The target is the small subunit of assimilatory nitrite reductase [NAD(P)H] from Planctomycetia.

Target sequence: MTATVTRVQLCTLDDLPTGLGRAFEVGGRPIAVFLGREGQVFAVDGKCPHKSGPLADGMLIGEQVVCPLHAFRFDGTSGACDQESVCGIQAYATEVRDGTVFVTVPLS

Starting antibody Fv, with each chain numbered sequentially: VH: EVQLVQSGAEVKKPGSSVKVSCKASGYKIFYRYVHWVRQAPGQGLEWIGEILYLFGITNYNQKFKDRATLTVDKSTSTAYMELSSLRSEDTAVYYCARMYFVPDKNGRLVIWGQGTLVTVSS VL: DIQMTQSPSSVSASVGDRVTITCKASQGINNKLAWYQQKPGKSPKLLIYAAGNLASGVPSRFSDSGSGTDFTLTISSLQPEDFATYFCQQYGGDVTTFGGGTKVEIK

Predicted complex (target, then binder):
């Protein structure tokens, strides 16, 4: 059984101010994308597990995505939450090519 | 194309200040960290500090924190490094740089300015 | 601050030689290490980043190895254009630091 994924072009790096999130929808899937201080691109679920907070309205501190509603922190690579009682989020693989950002998501 | 173009060489007297400019073309400098690094003749690279205009963040090498001031002019997409109380040991080539380390097959996400020679002599 | 100890400070070599340069960090840097080449009068040029990732347009004779605190840049077969000074850089925290440099000279 092979997991089916697709690589989708989202934006250019120039569209991502360092530390601020950008919201995208890929196949009905809300995705929040962030650019780190070292140039890493993080792509995660667009909704926080706690009350569906819009993660793209948050910010990146270090390598953690900070939810704007209750400041839960999610590791931008693993999606793990800093609080044991809060479920993590999905993180997605990213690629940058010629200054263009791509994300790999499961197909619908 | 993405470039960082710096102001020209300067000769300064001890005790004065210098302000080096670094103009970005091809991207918005105020959305990115700008690093400042210097290199004395025949010596290695020495990090001065960094600035991210968007969040008002500056971080300085402790050696320079009392003498260096980093700023950005958003309207001209230009970063500035000012160093005060100059001494002869401040003679160096001063670089601005964008340092983003991503696996980009064809892109250059680490960009250095051409350097600005600052000579401090009496 | 994380100190970067780079060695040797210089090496004399001939075209075709294998050249090895080392950097040691005073503490773990989570593979956040870059290598640069610098020729006289020029800005540094990125060779390798995130320990092991070759920058675009850099010849495959350049490689690195290592992890934790110990990192090595290797030029497998030195070419005339490779005579230059090489620097490592750690970029894992709020303060970045460079190694002292290694000058590769023609023998």
């Amino acid at each position: 059984m092979t997991a089916t994924v697709t690589r989708v072009q989202l934006c250019t790096l120039d569209d991502l101010p360092t530390g601020l999130g950008r919201a995208f929808e890929v196949g009905g899937r809300p995705i929040a994308v962030f650019l780190g201080r070292e140039g890493q691109v993080f792509a995660v679920d667009g909704k926080c597990p706690h009350k569906s907070g819009p993660l793209a309205d948050g910010m990146l501190i270090g390598e953690q995505v900070v939810c704007p509603l209750h400041a839960f922190r999610f590791d931008g690579t693993s999606g793990a939450c800093d609080q044991e009682s809060v479920c993590g989020i999905q993180a997605y693989a990213t690629e940058v090519r010629d200054g263009t950002v791509f994300v790999t998501v499961p197909l619908s | 194309e993405v470039q960082l173009v710096q102001s020209g060489a300067e000769v300064k007297k001890p005790g004065s200040s210098v302000k080096v400019s670094c103009k970005a073309s091809g991207y918005k400098i105020f959305y990115r960290y700008v690093h400042w690094v210097r290199q004395a003749p025949g010596q290695g690279l020495e990090w001065i500090g960094e600035i991210l205009y968007l969040f008002g963040i500056t971080n300085y090498n402790q050696k320079f924190k009392d003498r260096a001031t980093l700023t950005v002019d958003k309207s001209t997409s230009t970063a500035y490094m000012e160093l005060s109380s100059l001494r002869s040991e401040d003679t160096a080539v001063y670089y601005c740089a964008r340092m983003y380390f991503v696996p980009d097959k064809n892109g250059r996400l680490v960009i250095w300015g051409q350097g600005t020679l600052v000579t401090v002599s009496s | 601050d994380i100190q970067m100890t780079q060695s040797p400070s210089s090496v004399s070599a001939s075209v075709g030689d294998r050249v090895t340069i080392t950097c040691k960090a005073s503490q773990g840097i989570n593979n956040k290490l870059a290598w640069y080449q610098q020729k006289p009068g020029k800005s540094p040029k990125l060779l390798i980043y995130a320990a092991g990732n070759l920058a675009s347009g850099v010849p495959s004779r350049f490689s690195d190895s290592g992890s934790g605190t110990d990192f090595t840049l290797t030029i497998s077969s030195l070419q005339p254009e490779d005579f230059a000074t090489y620097f490592c850089q750690q970029y894992g925290g709020d303060v970045t630091t460079f190694g002292g440099g290694t000058k590769v000279e023609i023998k």

All structures and binding effects described here are computational predictions, and none comes from an experiment.

Q: What does light K32→F, in CDR-L1, do to binding?

A: It is predicted to impair binding. The lysine lies against target E38 and forms salt bridges with both E38 and E63. Phenylalanine has no charge to offer these acids, which probably explains the loss, although the variant cannot be placed reliably on the target. The starting design remains the parent sequence, on which the next trial builds.

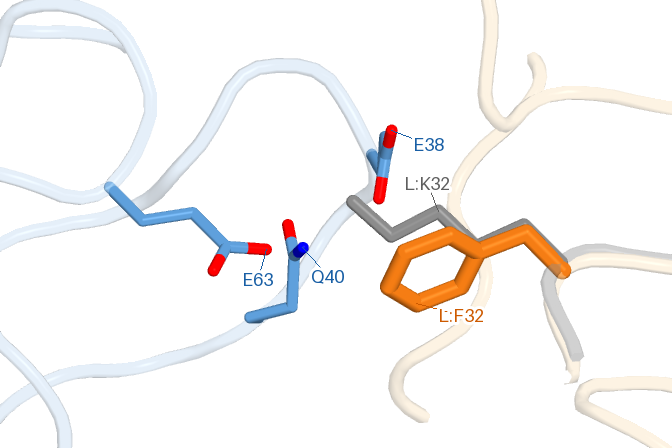
Light K32→F is shown with the old side chain in gray, the new one in orange, and target E38, Q40 and E63 in blue. The close-ups each come from a single predicted structure, whose polar contacts are dashed; the description keeps to bonds found in a majority of the models.

Q: How does heavy D104→Y, in CDR-H3, fare?

A: Predicted affinity falls, and the substitution is dropped. The aspartate rests against target V96 and R97 and hydrogen-bonds to the backbone of target D98 and G99. A bulky tyrosine may be unable to reproduce those short-range bonds, but its modelled position is uncertain.

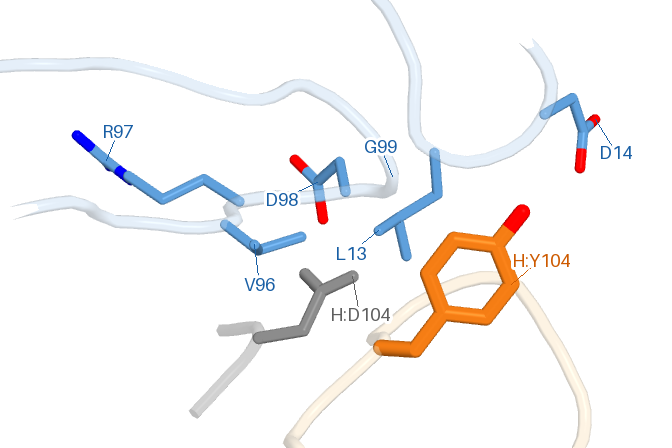
Heavy D104→Y is shown with target L13, D14 and V96 through G99.

Q: What follows from light T96→W, in CDR-L3?

A: Predicted affinity rises. Threonine makes no lasting contact with the target, whereas tryptophan reaches target R37 and E38. Its broad ring plausibly fills space beside these loop residues, whose side chains offer hydrocarbon surface as well as charged tips. Light W96 joins the parent sequence.

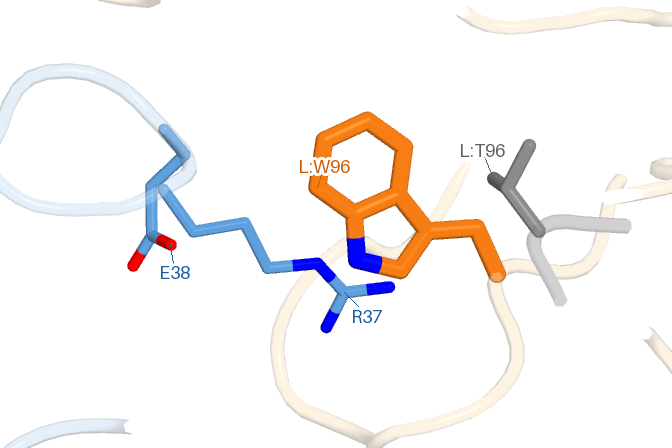
Light T96→W is shown with target R37 and E38.

Q: What happens when heavy M99→R and heavy D104→Y are combined in CDR-H3?

A: The variant is far less likely to bind, by the model, and is set aside. In the current parent sequence, heavy M99 only grazes target R37 and E38, and heavy D104 only grazes target D98. No dependable binding geometry emerges for the pair. Arginine might be repelled by target R37, adding to the cost already seen for tyrosine, but this trial does not separate their effects.

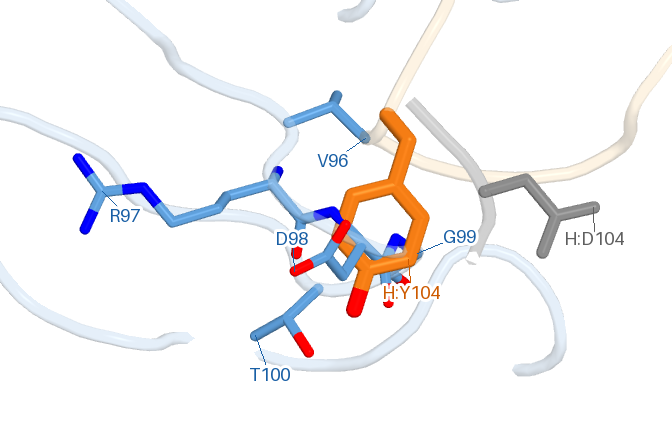
Heavy D104→Y is shown with target V96 through T100.

Q: What is the effect of light K32→E, a charge reversal in CDR-L1?

A: Predicted affinity decreases sharply, so the lysine stays. Its salt bridges to target E38 and E63 depend on positive charge, and glutamate would bring another acid to that patch. The variant's placement is unresolved, but electrostatics fits both substitutions here: removing the charge is unfavorable, and reversing it probably adds repulsion.

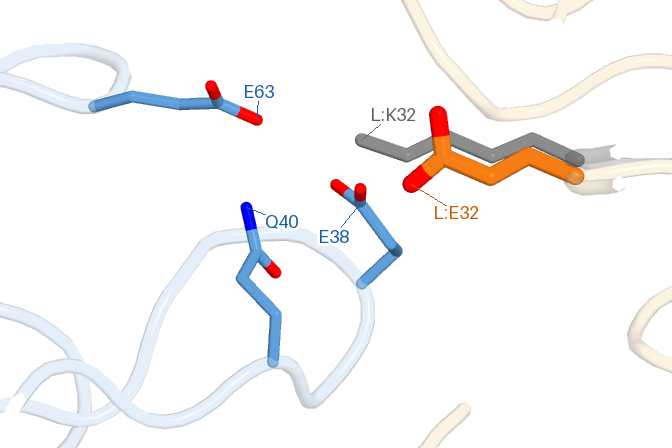
Light K32→E is shown with target E38, Q40 and E63.

Q: How does the model respond to heavy P103→K, in CDR-H3?

A: The substitution is predicted to improve binding and enters the parent sequence. Proline and lysine each just brush target V96, so the contacts do not explain the gain. One possibility is that removing proline's ring, which restricts the backbone, lets the loop settle more comfortably.

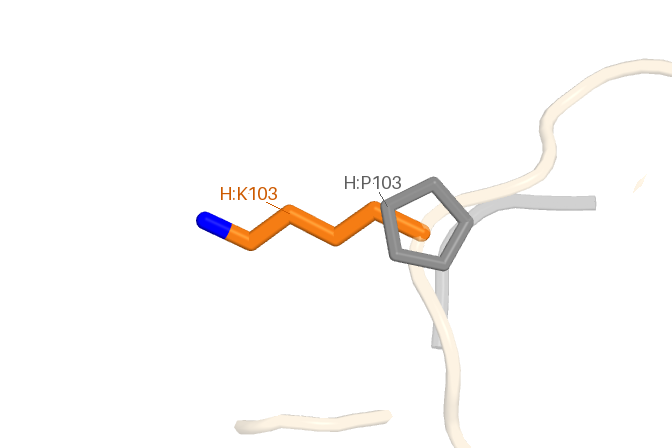
The site of heavy P103→K is shown in close-up.

Q: What comes of pairing heavy Y33→S, in CDR-H1, with heavy M99→R, in CDR-H3?

A: Predicted affinity falls steeply, and neither is kept. Heavy Y33 lies against target T18 and R37, a surface that serine is probably too small to cover. Heavy M99 sits at the edge of target R37 and E38, where arginine may fit poorly. The modelled complex is too uncertain to confirm either idea, and either substitution could be responsible.

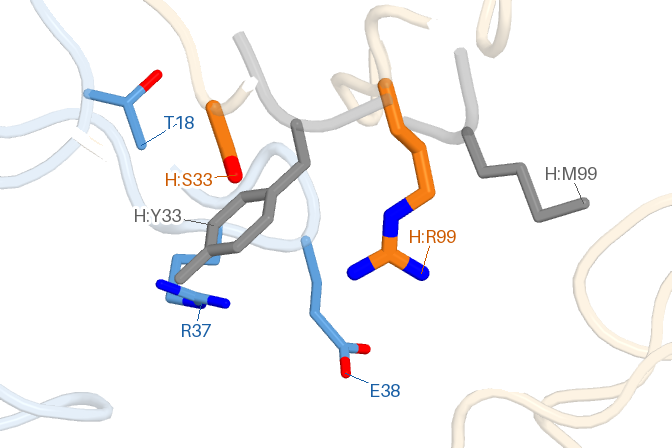
Heavy Y33→S and M99→R are shown with target T18, R37 and E38.

Q: What about heavy R32→N, in CDR-H1, together with heavy F101→R, in CDR-H3?

A: The pair is predicted to impair binding severely, leaving the parent sequence unchanged. Heavy R32 hydrogen-bonds to the backbone of target L13 and L16, which the shorter asparagine may not reach. Heavy F101 bonds backbone to backbone with target E38, a link that arginine could in principle keep. The variant has no well-defined placement, and the loss cannot be assigned to one substitution from this trial.

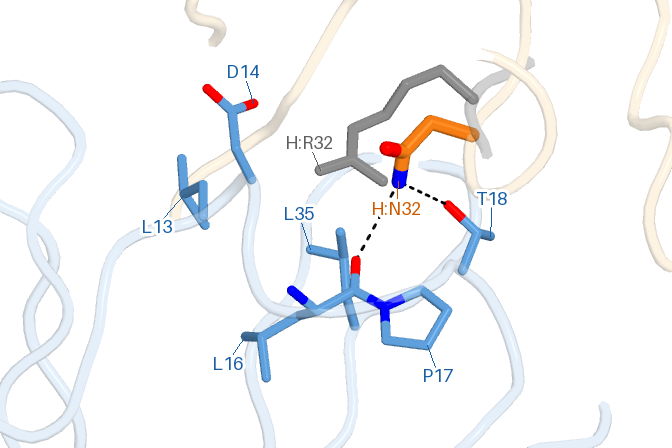
Heavy R32→N is shown with target L13, D14, L16, P17, T18 and L35.

Q: What does heavy F55→L, in CDR-H2, change?

A: Predicted affinity increases, and the leucine is carried forward. It preserves phenylalanine's contacts with target G19 and L20 and also reaches target M59. Elsewhere, target T18 gains a hydrogen bond from heavy R32 and packing from heavy Y100. A branched aliphatic side chain may fit this hydrophobic patch better than a flat ring does.

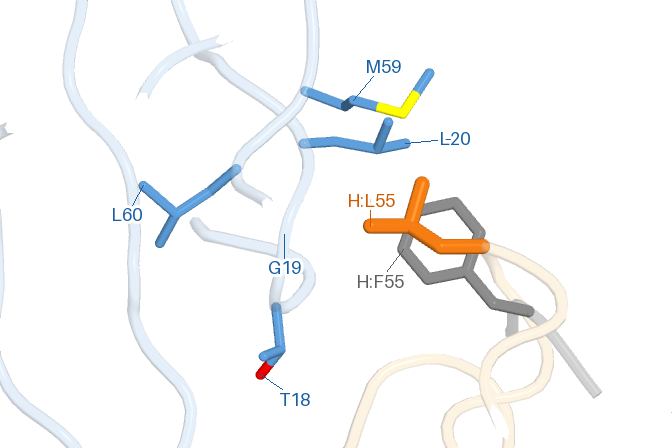
Heavy F55→L is shown with target T18, G19, L20, M59 and L60.

Q: How does heavy F30→N, in CDR-H1, compare with the parent sequence?

A: It is less likely to bind, by the model, and is not adopted. Neither side chain holds a contact with the target, so the effect is presumably indirect. Heavy R32 and Y100 lose their hydrogen bonds to target T18, and heavy E50 loses its packing against target R37, although heavy Y100 picks up a contact with target L13.

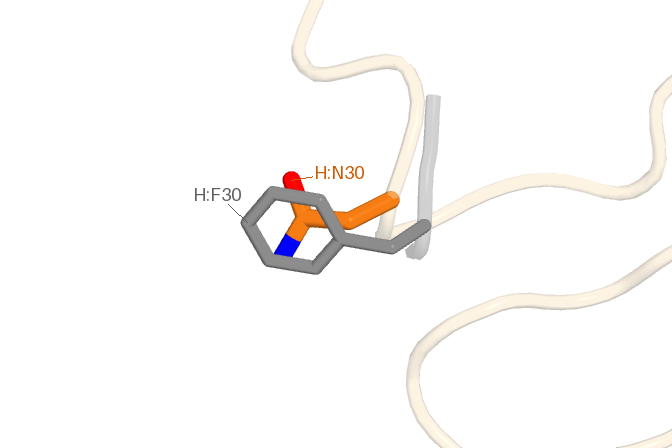
The site of heavy F30→N is shown in close-up.

Q: What happens with heavy R108→D, a charge reversal in CDR-H3?

A: Predicted affinity stays about the same, and the parent sequence keeps its arginine. Neither residue engages the target consistently, which may be why either charge is tolerated. Light K32 stops packing against target E38, with no evident cost.

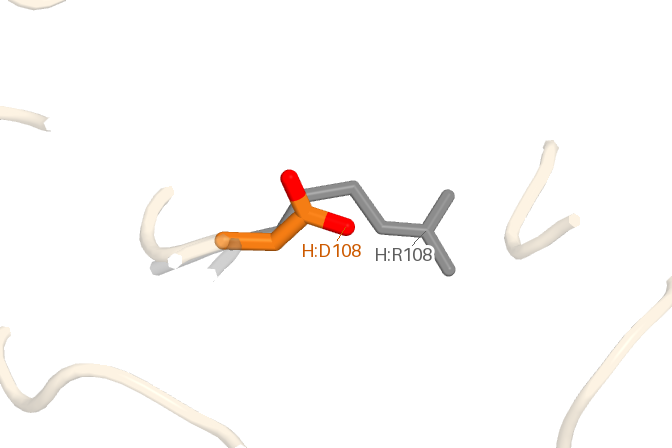
The site of heavy R108→D is shown in close-up.

Q: What do heavy E50→R, in CDR-H2, and light G93→I, in CDR-L3, do together?

A: They are predicted to impair binding greatly, and both are discarded. The original residues each hold target R37, heavy E50 through packing and a salt bridge, and light G93 through a hydrogen bond from its backbone. Arginine would set positive charge against positive charge, while isoleucine could crowd or reshape the light-chain loop. Their shares of the loss are unknown, and the model settles on no clear arrangement.

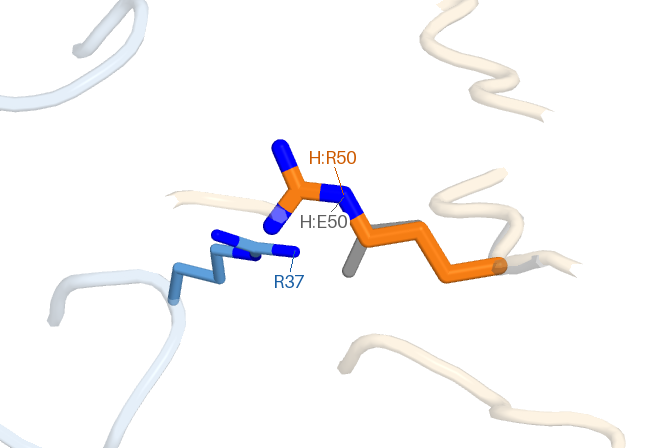
Heavy E50→R is shown with target R37.

Q: What does heavy F101→R, in CDR-H3, do on its own?

A: Predicted affinity falls a long way, so phenylalanine is retained. The backbone bond to target E38 survives, but light K32 no longer packs against that residue, and target T18 loses its hydrogen bond from heavy R32 and its packing with heavy Y100. The ring may therefore help to position its neighbors. This substitution could account for the earlier loss alongside heavy R32→N, whose own effect remains unknown.

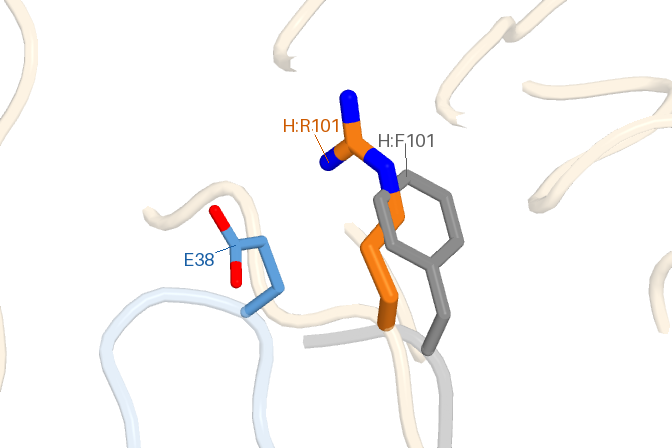
Heavy F101→R is shown with target E38.

Q: How does light Y91→D, in CDR-L3, turn out?

A: By the model, this variant is much less likely to bind, and it goes no further. Tyrosine lies against target E38, whereas aspartate puts a negative charge close to that acid, so repulsion is a likely cause. Heavy Y31 and F101 gain some packing, but heavy R32 and Y100 lose their hydrogen bonds to target T18, and heavy E50 no longer packs against target R37.

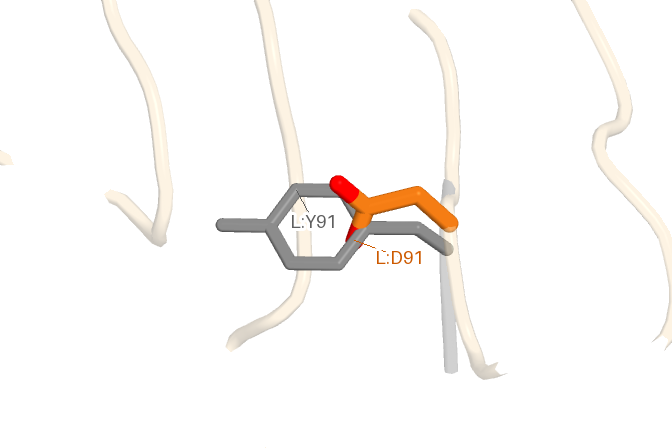
The site of light Y91→D is shown in close-up.

Q: What is the result of heavy D104→G, in CDR-H3?

A: Predicted affinity decreases greatly, and the aspartate stays. In this parent sequence it only skims target D98 and G99, and glycine only skims target V96, so local contacts explain little. Farther away, heavy R32 loses its hydrogen bond to target T18 and heavy Y100 its packing there. Since both tyrosine and glycine fare worse, aspartate may help to maintain the loop's shape.

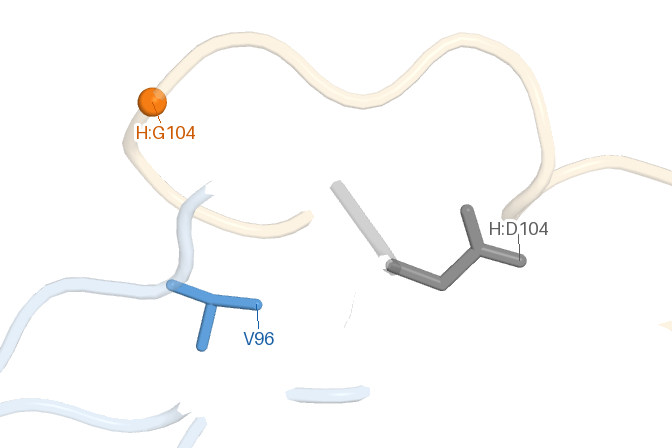
Heavy D104→G is shown with target V96.

Q: Where does heavy Y100→K, also in CDR-H3, lead?

A: It is predicted to impair binding badly and is rejected. The tyrosine hydrogen-bonds to target T18 while nestling among target T18, L35, E38 and G39. A slender, charged lysine probably cannot replace that combination of broad ring and hydroxyl, even with an acid nearby. How the variant would sit is unclear.

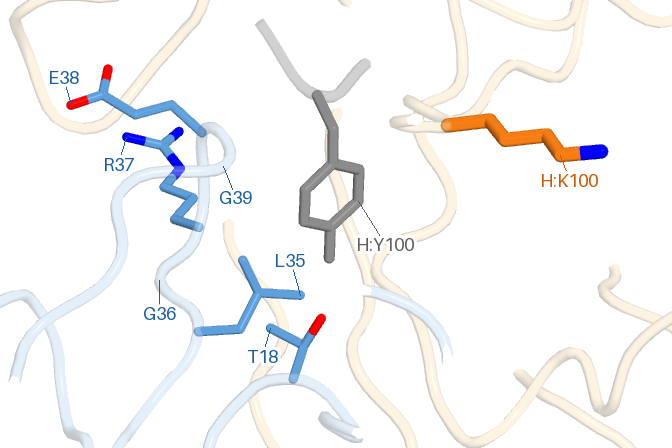
Heavy Y100→K is shown with target T18 and L35 through G39.

Q: What happens when heavy F30→N, in CDR-H1, is made with heavy Y53→H, in CDR-H2?

A: Predicted affinity rises, and both enter the parent sequence. Neither position has a stable target contact before or after, so the contacts leave the gain unexplained. Heavy F30→N alone is unfavorable in the same parent sequence, which points to a benefit from histidine when the asparagine is present. Whether it helps alone is untested. Heavy R32 again loses its hydrogen bond to target T18, suggesting that this bond is dispensable.

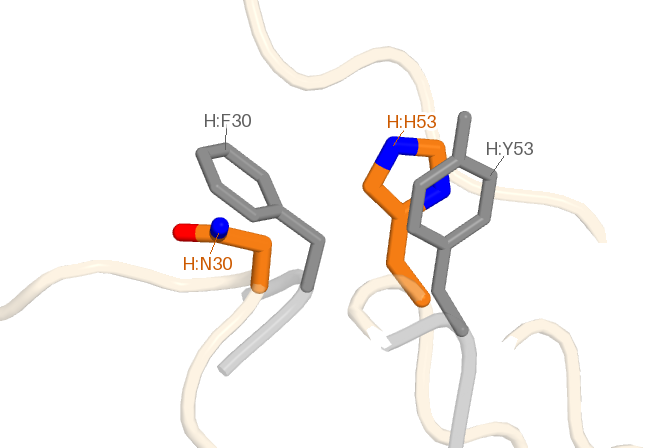
The sites of heavy F30→N and Y53→H are shown in close-up.

Q: Which design comes out best overall?

A: It is the one carrying light T96→W with heavy F30→N, Y53→H, F55→L and P103→K. Its predicted affinity is far above that of the starting design, and its interface is modelled with confidence. In this complex, heavy K103 forms a backbone-to-backbone hydrogen bond with target G99.

Its sequence is: VH: EVQLVQSGAEVKKPGSSVKVSCKASGYKINYRYVHWVRQAPGQGLEWIGEILHLLGITNYNQKFKDRATLTVDKSTSTAYMELSSLRSEDTAVYYCARMYFVKDKNGRLVIWGQGTLVTVSS VL: DIQMTQSPSSVSASVGDRVTITCKASQGINNKLAWYQQKPGKSPKLLIYAAGNLASGVPSRFSDSGSGTDFTLTISSLQPEDFATYFCQQYGGDVWTFGGGTKVEIK

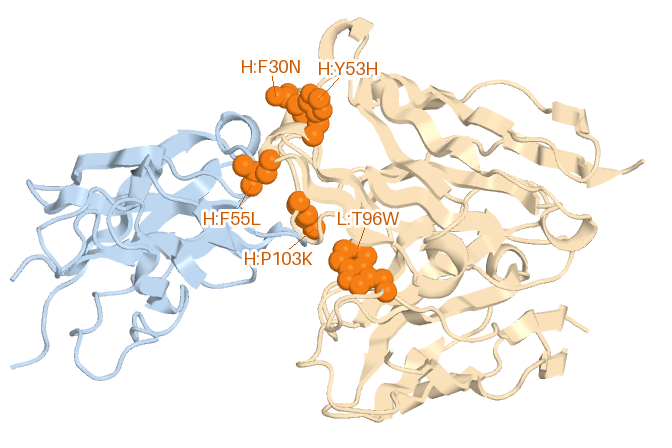
The whole final complex is shown with the target in pale blue, the binder in pale orange, and side chains that differ from the start as orange spheres.

Q: What does this target want from a binder?

A: The predictions favor complementary charges and aromatic packing around target R37 and E38. That means an acid at heavy 50 for target R37, a lysine at light 32 for target E38 and E63, and rings at heavy Y33, light Y91 and light W96. Heavy Y100 links this region to target T18.

Along target L13 to L20, the favored design combines hydrogen bonds from heavy Y31 and R32 with hydrophobic packing from heavy L52, L54 and L55. In CDR-H3, heavy V102 lies against target L13, G39 and V96, and the model prefers heavy F101, K103 and D104 to the alternatives tried, perhaps because of loop shape.

The predictions disfavor acids at light 32 or 91, near target E38, and positive residues in place of the rings at heavy 100 and 101. Arginine at heavy 50 or 99 is also suspect, although each is tested only in combination. Positions with little direct contact still deserve care, since substitutions there can move predicted affinity either way.